Substitutions in a minibinder against a bacterial methyltransferase domain-containing protein

The target was a bacterial methyltransferase domain-containing protein, possibly one domain of it: MESHYDQFAQNFSQTRQHGWPEFEKIAPLLKKHQRVLDLGCGNGRLRNFLPTDIIPQGFYHGFDLSKNMLRIAQESFPYDHFFQGSFANPLPFGSENFDLVISIAAFHHLLKPTEQTQCLSELFRITKPGGKVFLTTWKIPKKYRQYNWNRKDWWLSGFKNYLVPFGKDKHPRYYRTVPGKTLAKKMKNAGFKIISHQLFRGKNWIVIAEKPKNN

The starting binder was: MMIKLTEKEIEAIEDFLVYEITDELYEKYSLKEFKRMWFILKALDKGADELSEDDIKFLIKIYIESIKNN

Modelled complex:
């Protein structure tokens, strides 16, 4: 049983990592029949990387601010669960609900340290004892300083709250850069045990943490 | 007066200013100190390869404060 799962997870990681490199670090965390939360799920892209014989239909839960993205996600995955809201606010989930919480490229949209602390406290609450949390944040390229030199909010935040032009229309998007070491410390202060943190491919910090089992 | 910096030292100063000062430390800095950090970062980003002795002393001061908070 375990050897078949290990071989499957290995093959799955190899065949899918071209589409989303960070999944290489998620695949080892998957166990059969986990309840999974995708915080900042967008259109549900992560679901495509979670095999249904490991994470069955109805075990994946997506949470996102964008109503339009969630409509796409619900159409793509009609037997899973999707919820609209902001993770700057309390999360609409009961305590100790999820075995695995994944948030890819979403946490850096919390622009206030207090919002970050509150979000991590909520992640701790909704995660089961022994459950794991996987977070990524973007290492914003140096070139984006050019849009921020005259922004007082940028340098008063310690050069962390960036305006980044997005798309052909150069729509402003706002990010707070959160290095992996800093994010790991914040998660530890929220009660998590830190499994690892790293800068992945020079582009994204990844932190993997675990809610301690009952003491 | 002016101290020449290697490329590695410049990168370390930039990384320190942008990534390594904690949120907790930011609450301790005055507007003058933030503006000084901004000026140093901008000079290095624009290609400066030297800083004044006073700017180096300032960077050492905030680095030591960062270590104590860690």
């Amino acid at each position: 049983m375990e050897s078949h799962y290990d071989q499957f997870a290995q093959n799955f990681s190899q065949t899918r990592q071209h589409g989303w490199p960070e999944f290489e670090k998620i695949a080892p965390l998957l166990k059969k029949h986990q309840r999974v939360l995708d915080l900042g799920c967008g259109n549900g892209r992560l679901r495509n990387f979670l095999p249904t014989d490991i994470i069955p239909q109805g075990f994946y839960h997506g949470f996102d601010l964008s109503k339009n993205m969630l409509r796409i996600a619900q159409e793509s995955f009609p037997y899973d669960h999707f919820f609209q809201g902001s993770f700057a606010n309390p999360l609409p989930f009961g305590s100790e609900n999820f075995d695995l919480v994944i948030s890819i490229a979403a946490f850096h949209h919390l622009l206030k340290p207090t919002e970050q602390t509150q979000c991590l406290s909520e992640l701790f609450r909704i995660t089961k004892p022994g459950g794991k949390v996987f977070l990524t944040t973007w290492k914003i390229p140096k070139k984006y300083r050019q849009y921020n030199w005259n922004r007082k909010d940028w340098w008063l935040s310690g050069f962390k709250n960036y305006l980044v032009p997005f798309g052909k229309d150069k729509h402003p998007r706002y990010y707070r850069t959160v290095p992996g070491k800093t994010l790991a410390k914040k998660m530890k202060n929220a009660g998590f045990k830190i499994i690892s943190h790293q800068l992945f491919r020079g582009k994204n910090w990844i932190v993997i943490a675990e809610k301690p089992k009952n003491n | 007066m002016m101290i020449k910096l290697t490329e590695k030292e410049i990168e370390a100063i930039e990384d320190f200013l942008v990534y390594e000062i904690t949120d907790e430390l930011y609450e301790k800095y005055s507007l003058k100190e933030f503006k000084r950090m901004w000026f140093i970062l901008k000079a290095l980003d624009k290609g400066a390869d030297e800083l004044s002795e006073d700017d180096i002393k300032f960077l050492i001061k905030i680095y030591i404060e960062s270590i104590k908070n860690n």

Every structure and binding effect described here was computed, not measured.

When L17H was modeled, the complex was greatly destabilized, and the starting design remained the incumbent. Leu17, in binder helix 1, had only grazed target Gly158 and Phe159, yet the mutant could not be placed reliably. A polar imidazole may have suited that nonpolar spot poorly.

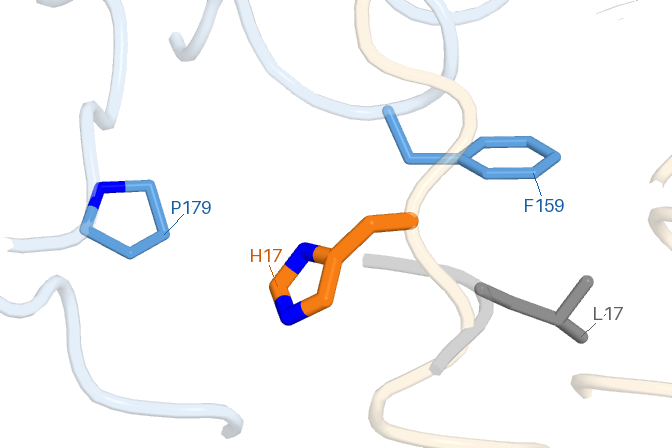
L17H is shown near target Phe159 and Pro179, with the old side chain gray, the new one orange and target residues blue. Each close-up shows one of several predicted models, with close polar atoms joined by dashes; the description keeps to bonds found in a majority of the models.

Owing to L17E+Y26T+D45N+N69L, the predicted complex weakened sharply and had no trustworthy pose. In helix 2, binder Tyr26 had hydrogen-bonded to the backbone of target Gly158, while Asp45 in binder helix 3 had paired with target Arg145. Threonine's shorter reach, asparagine's lack of charge or the new carboxylate at 17 could each have hurt. Binder Asn69 had been peripheral.

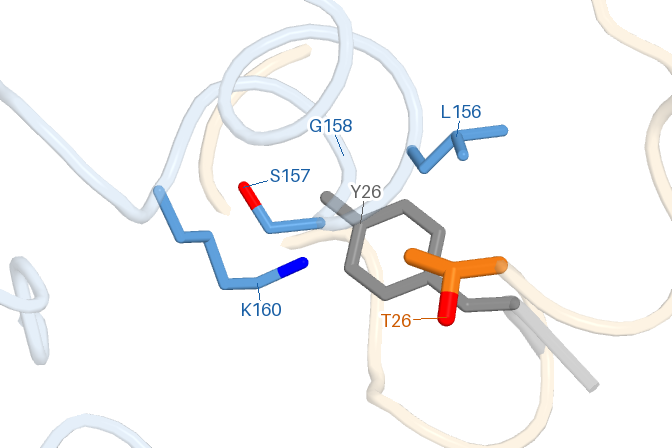
Y26T is shown with target Leu156, Ser157, Gly158 and Lys160.

For E14M+D23S, predicted affinity declined steeply from the incumbent, again without a dependable pose. Binder Glu14 had formed salt bridges from helix 1 to target Lys142 and Arg145, and binder Asp23 from helix 2 to target Arg176 and Lys186. Both basic patches lost a partner at once, so neither substitution could be singled out.

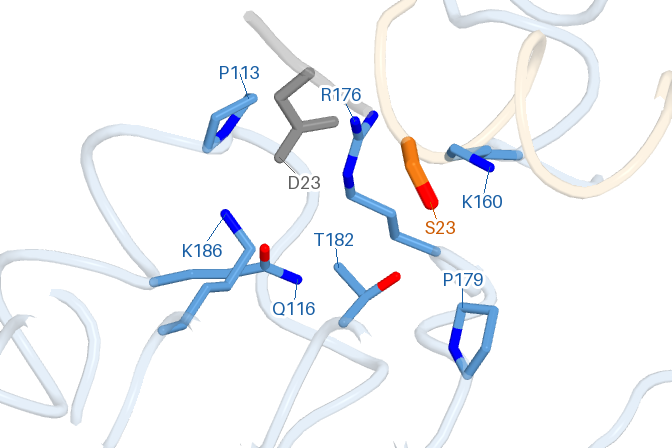
D23S is overlaid on the earlier pose, near target Pro113, Arg176 and Lys186.

The computed effect of V18A on binding was about neutral, and the incumbent stayed. Valine and alanine alike merely brushed target Arg145, Phe159 and Tyr162 from helix 1, suggesting that valine's extra carbons contributed little.

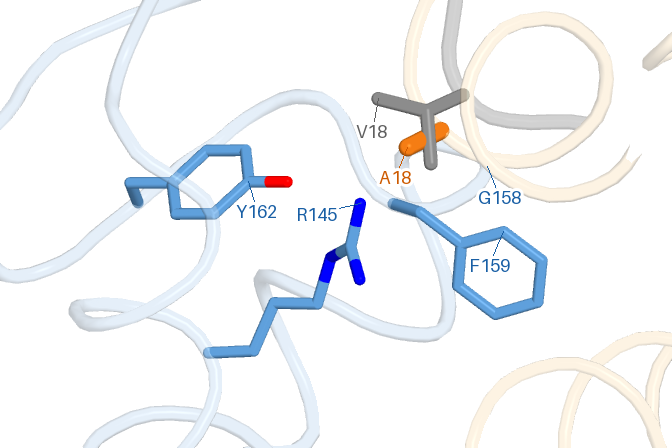
V18A is shown with target Arg145, Gly158, Phe159 and Tyr162.

When F34I was modeled, the complex was greatly stabilized, and this mutant became the incumbent. In helix 3, binder Phe34 had rested against target Trp155 and Leu156, whereas isoleucine kept only the tryptophan. Binder Tyr26 now met target Leu156 and moved its hydrogen bond from the backbone of target Gly158 to that of Trp155. The smaller hydrophobic side chain may have let the tyrosine settle better against this target helix.

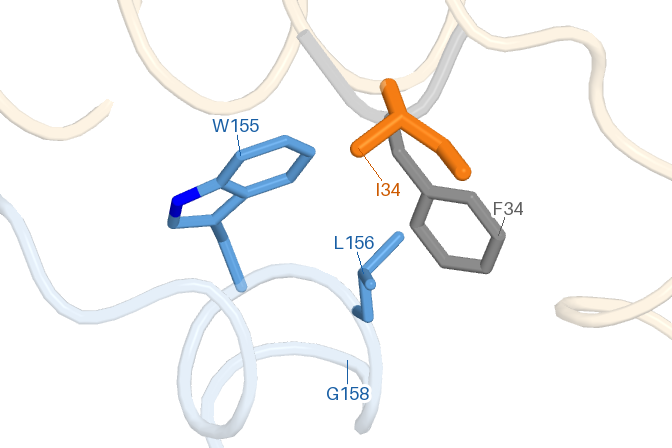
F34I is shown with target Trp155, Leu156 and Gly158.

With T22S+E27A, the predicted complex strengthened, and both substitutions were carried forward. Neither binder position, 22 in a loop or 27 in helix 2, touched the target consistently before or after, so the contacts did not explain the gain.

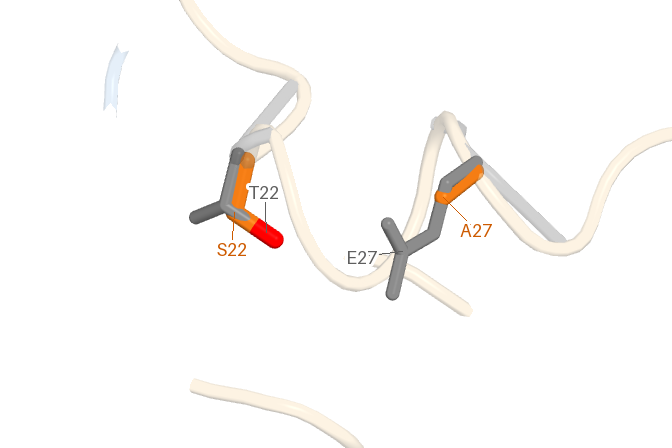
T22S+E27A is shown with no target residue near enough to draw.

Predicted affinity for E14Q+Y19W+I34K+F39K improved on the incumbent, and all four were kept. Binder Gln14 exchanged the glutamate's salt bridges for a hydrogen bond to target Lys142. In helix 1, the broader ring of binder Trp19 retained target Thr177, Pro179 and Trp205 and also reached Lys139. Binder Lys34 still lay against target Trp155, as lysine's long hydrocarbon stem allows, while position 39 stayed off the interface. Elsewhere, binder Lys42 gained a hydrogen bond to target Asn150. The credit belonged to the set as a whole.

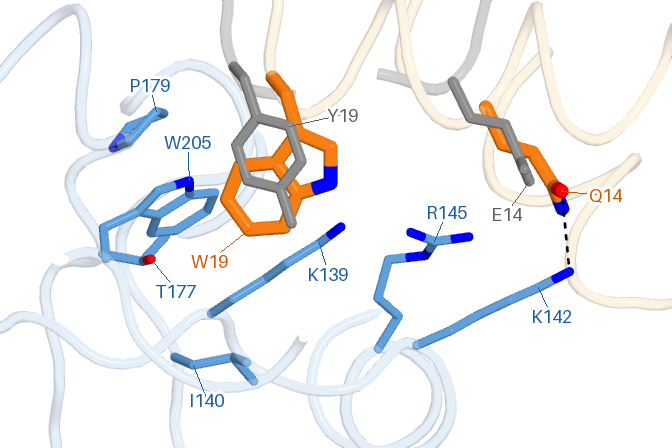
Y19W and E14Q are shown with target Lys139, Lys142, Arg145, Thr177, Pro179 and Trp205.

Judged against the incumbent, L17E+I21L+Y26F+L31R greatly reduced predicted binding and was dropped. Binder Phe26 lacked the hydroxyl that had bonded to the backbone of target Trp155, and Arg31 in binder helix 3 brought a positive charge close to target Lys152. Binder Glu17 made no lasting contact, and Trp19 lost target Pro179 and Trp205. A backbone hydrogen bond between binder Leu21 and target Lys160 apparently did not compensate.

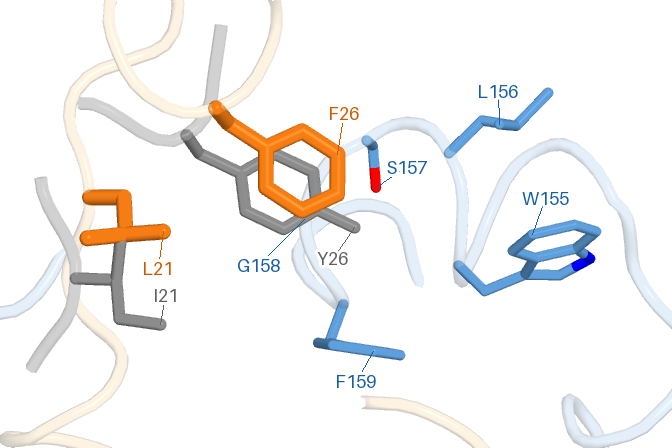
Y26F and I21L are shown with target Trp155 through Phe159.

Modeling K35W+M37I+D45E+N70D gave a much less stable complex, so the incumbent stood. Along helix 3, binder Trp35, Ile37 and Glu45 kept their respective target partners Trp155, Phe159 and Arg145, and binder Asp70 added a salt bridge to target Lys181. However, the longer acid at 45 no longer hydrogen-bonded to target Trp149, and binder Leu31 and Lys42 lost target Trp155 and Asn150, respectively. The helix may have fitted less well overall.

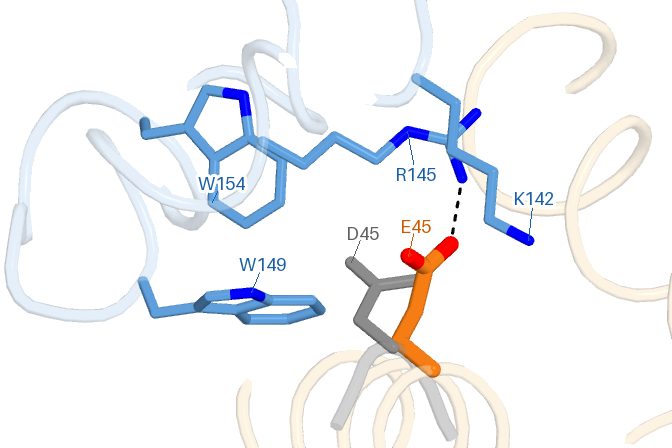
D45E is shown with target Lys142, Arg145, Trp149 and Trp154.

Owing to Y26S+L31K, the modeled complex weakened greatly, with no reliable placement. Binder Tyr26 and Leu31 had both engaged target Trp155, through a hydrogen bond and nonpolar packing respectively. Serine was probably too short to substitute, and lysine may have been repelled by target Lys152.

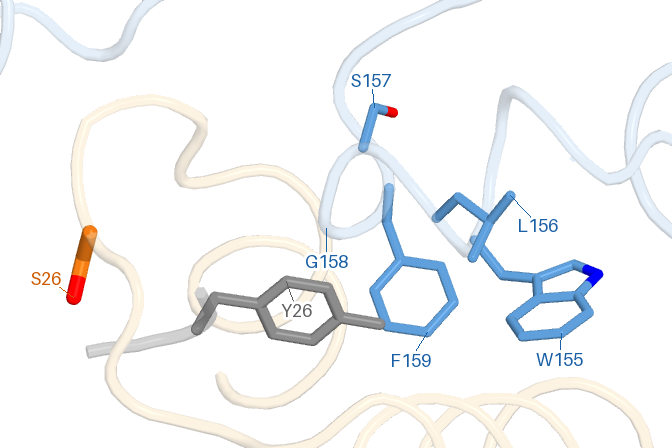
Y26S is overlaid on the earlier pose, beside target Trp155 through Phe159.

For K35F+L41M+K42F+N70S, expected affinity fell far below the incumbent's. In helix 3, binder Phe42 still leaned on target Trp149 but could not hydrogen-bond to Asn150, and binder Met41 traded target Trp154 for Arg145 and Trp149. Binder Phe35 kept target Trp155, and binder Ser70 hardly engaged. Added aromatic surface seemingly did not repay the lost polar contacts and altered packing.

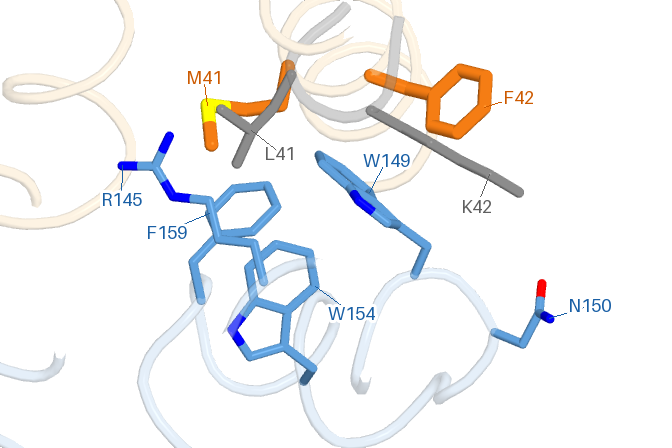
L41M and K42F are shown with target Arg145, Trp149, Asn150, Trp154 and Phe159.

The effect of L17Y+V18I was a large reduction in predicted binding. Binder Tyr17 remained marginal, while Ile18 pressed against target Arg145 and Phe159 and lost Val18's backbone hydrogen bond with target Lys160. Extra bulk may have shifted helix 1, although contacts gained elsewhere left the size of the loss unexplained.

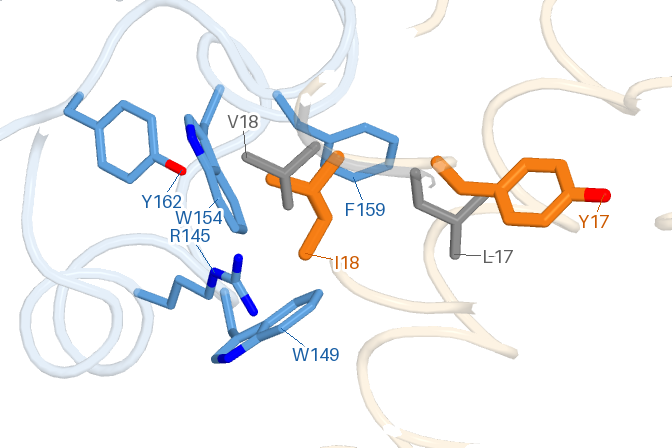
V18I and L17Y are shown with target Arg145, Phe159 and Tyr162.

When D23N+K42L was modeled, the complex was severely destabilized and its arrangement became uncertain. Asparagine removed the charge facing target Arg176 and Lys186, and leucine removed the amine that had bonded to target Asn150. Either loss could have contributed.

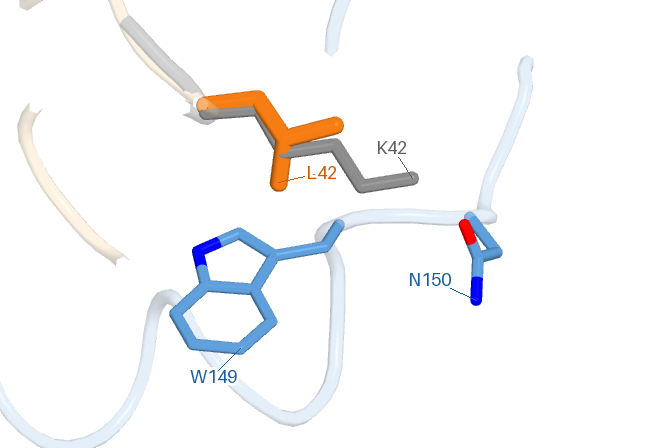
K42L is overlaid on the earlier pose, next to target Trp149 and Asn150.

With D23N+Y26L, the predicted complex weakened. Binder Asn23 only skimmed target Thr182 and Lys186, without the aspartate's salt bridges. Binder Leu26 kept target Gly158 but lost Ser157 and the hydrogen bond to Trp155. Both substitutions removed polar interactions, and their costs could not be separated.

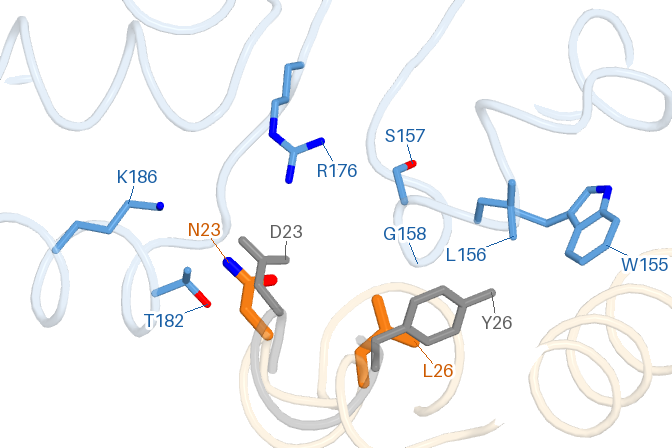
Y26L and D23N are shown with target Trp155, Gly158, Arg176, Thr182 and Lys186.

Computed affinity for L17I showed no real departure from the incumbent, which was retained. Binder Ile17 and Tyr26 both gained packing against target Phe159 without evident benefit. Set beside L17H, this suggested that a similarly sized aliphatic residue was easier to accommodate than a polar ring.

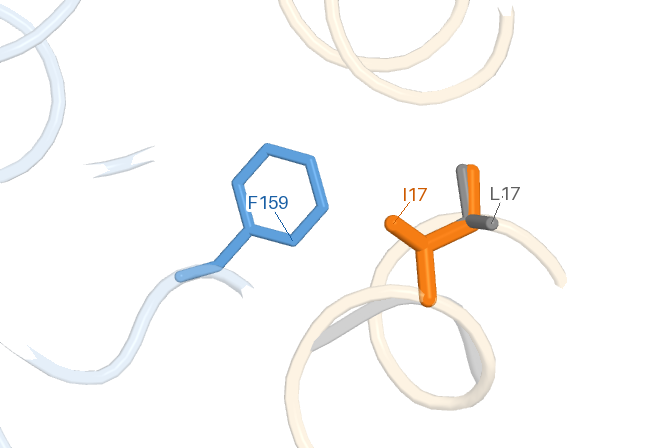
L17I is shown with target Phe159.

Relative to the incumbent, Q14E+I21L greatly reduced predicted binding. Binder Glu14 recovered its salt bridges to target Lys142 and Arg145, while binder loop residue 21 still only brushed target Lys160. Meanwhile, binder Lys42 and Asp45 lost their hydrogen bonds to target Asn150 and Trp149, and binder Lys46 came off that tryptophan. The bridges may have come at the expense of helix 3, but I21L could not be ruled out.

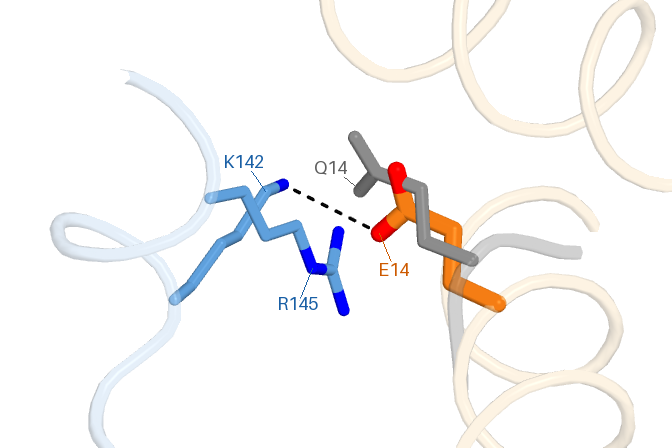
Q14E is shown with target Lys142 and Arg145.

When Y26M was modeled, the complex was destabilized. Methionine kept contact with target Gly158 but lost Ser157 and the bond to the Trp155 backbone. As a lone substitution, it supported a role for the tyrosine itself, plausibly through both ring and hydroxyl.

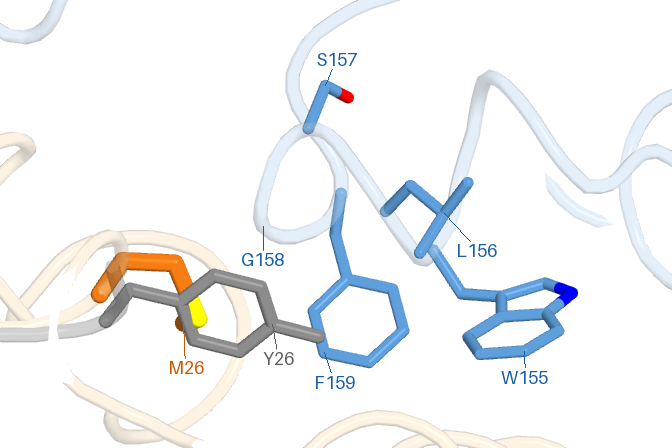
Y26M is shown with target Trp155 through Phe159.

The best design overall carried E14Q+Y19W+T22S+E27A+F34K+F39K, had a confidently modeled interface and was predicted to bind far better than the start. Its sequence was: MMIKLTEKEIEAIQDFLVWEISDELYAKYSLKEKKRMWKILKALDKGADELSEDDIKFLIKIYIESIKNN

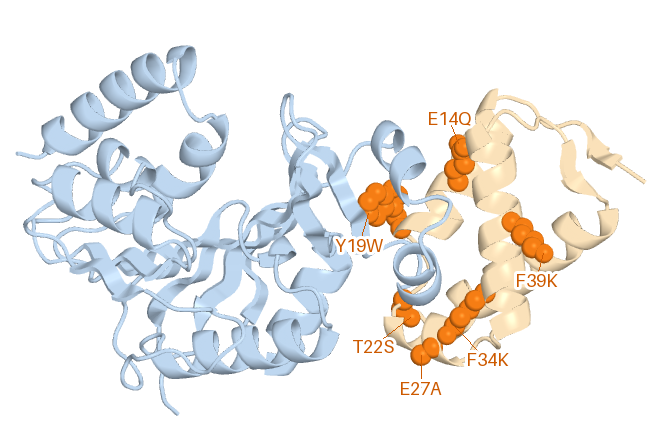
The final complex is shown with the target pale blue, the binder pale orange and side chains that differ from the start as orange spheres.

The predictions favored a binder that covered the target's aromatic patch of Trp149, Trp154, Trp155 and Phe159 with helix 3, using its own Leu31, Met37, Trp38 and Leu41 and several lysines. At binder position 34, isoleucine beat phenylalanine, and lysine served within a combination. Binder position 19 held a large aromatic against target Pro179 and Trp205, while modest aliphatic residues sufficed at 17 and 18.

Around that packing, the models preferred specific polar partners: binder Tyr26 for the target Trp155 backbone, binder Asp23 for target Arg176 and Lys186, binder Lys42 for target Asn150, binder Asp45 for target Arg145 and Trp149, and binder Gln14 for target Lys142. Of these, only Tyr26 was tested alone. The predictions argued against histidine at 17 and against replacing Tyr26. Less certainly, since the evidence came from combinations, they disfavored positive charge at 31, extra bulk at 17 and 18, and salt bridges gained at the cost of existing hydrogen bonds.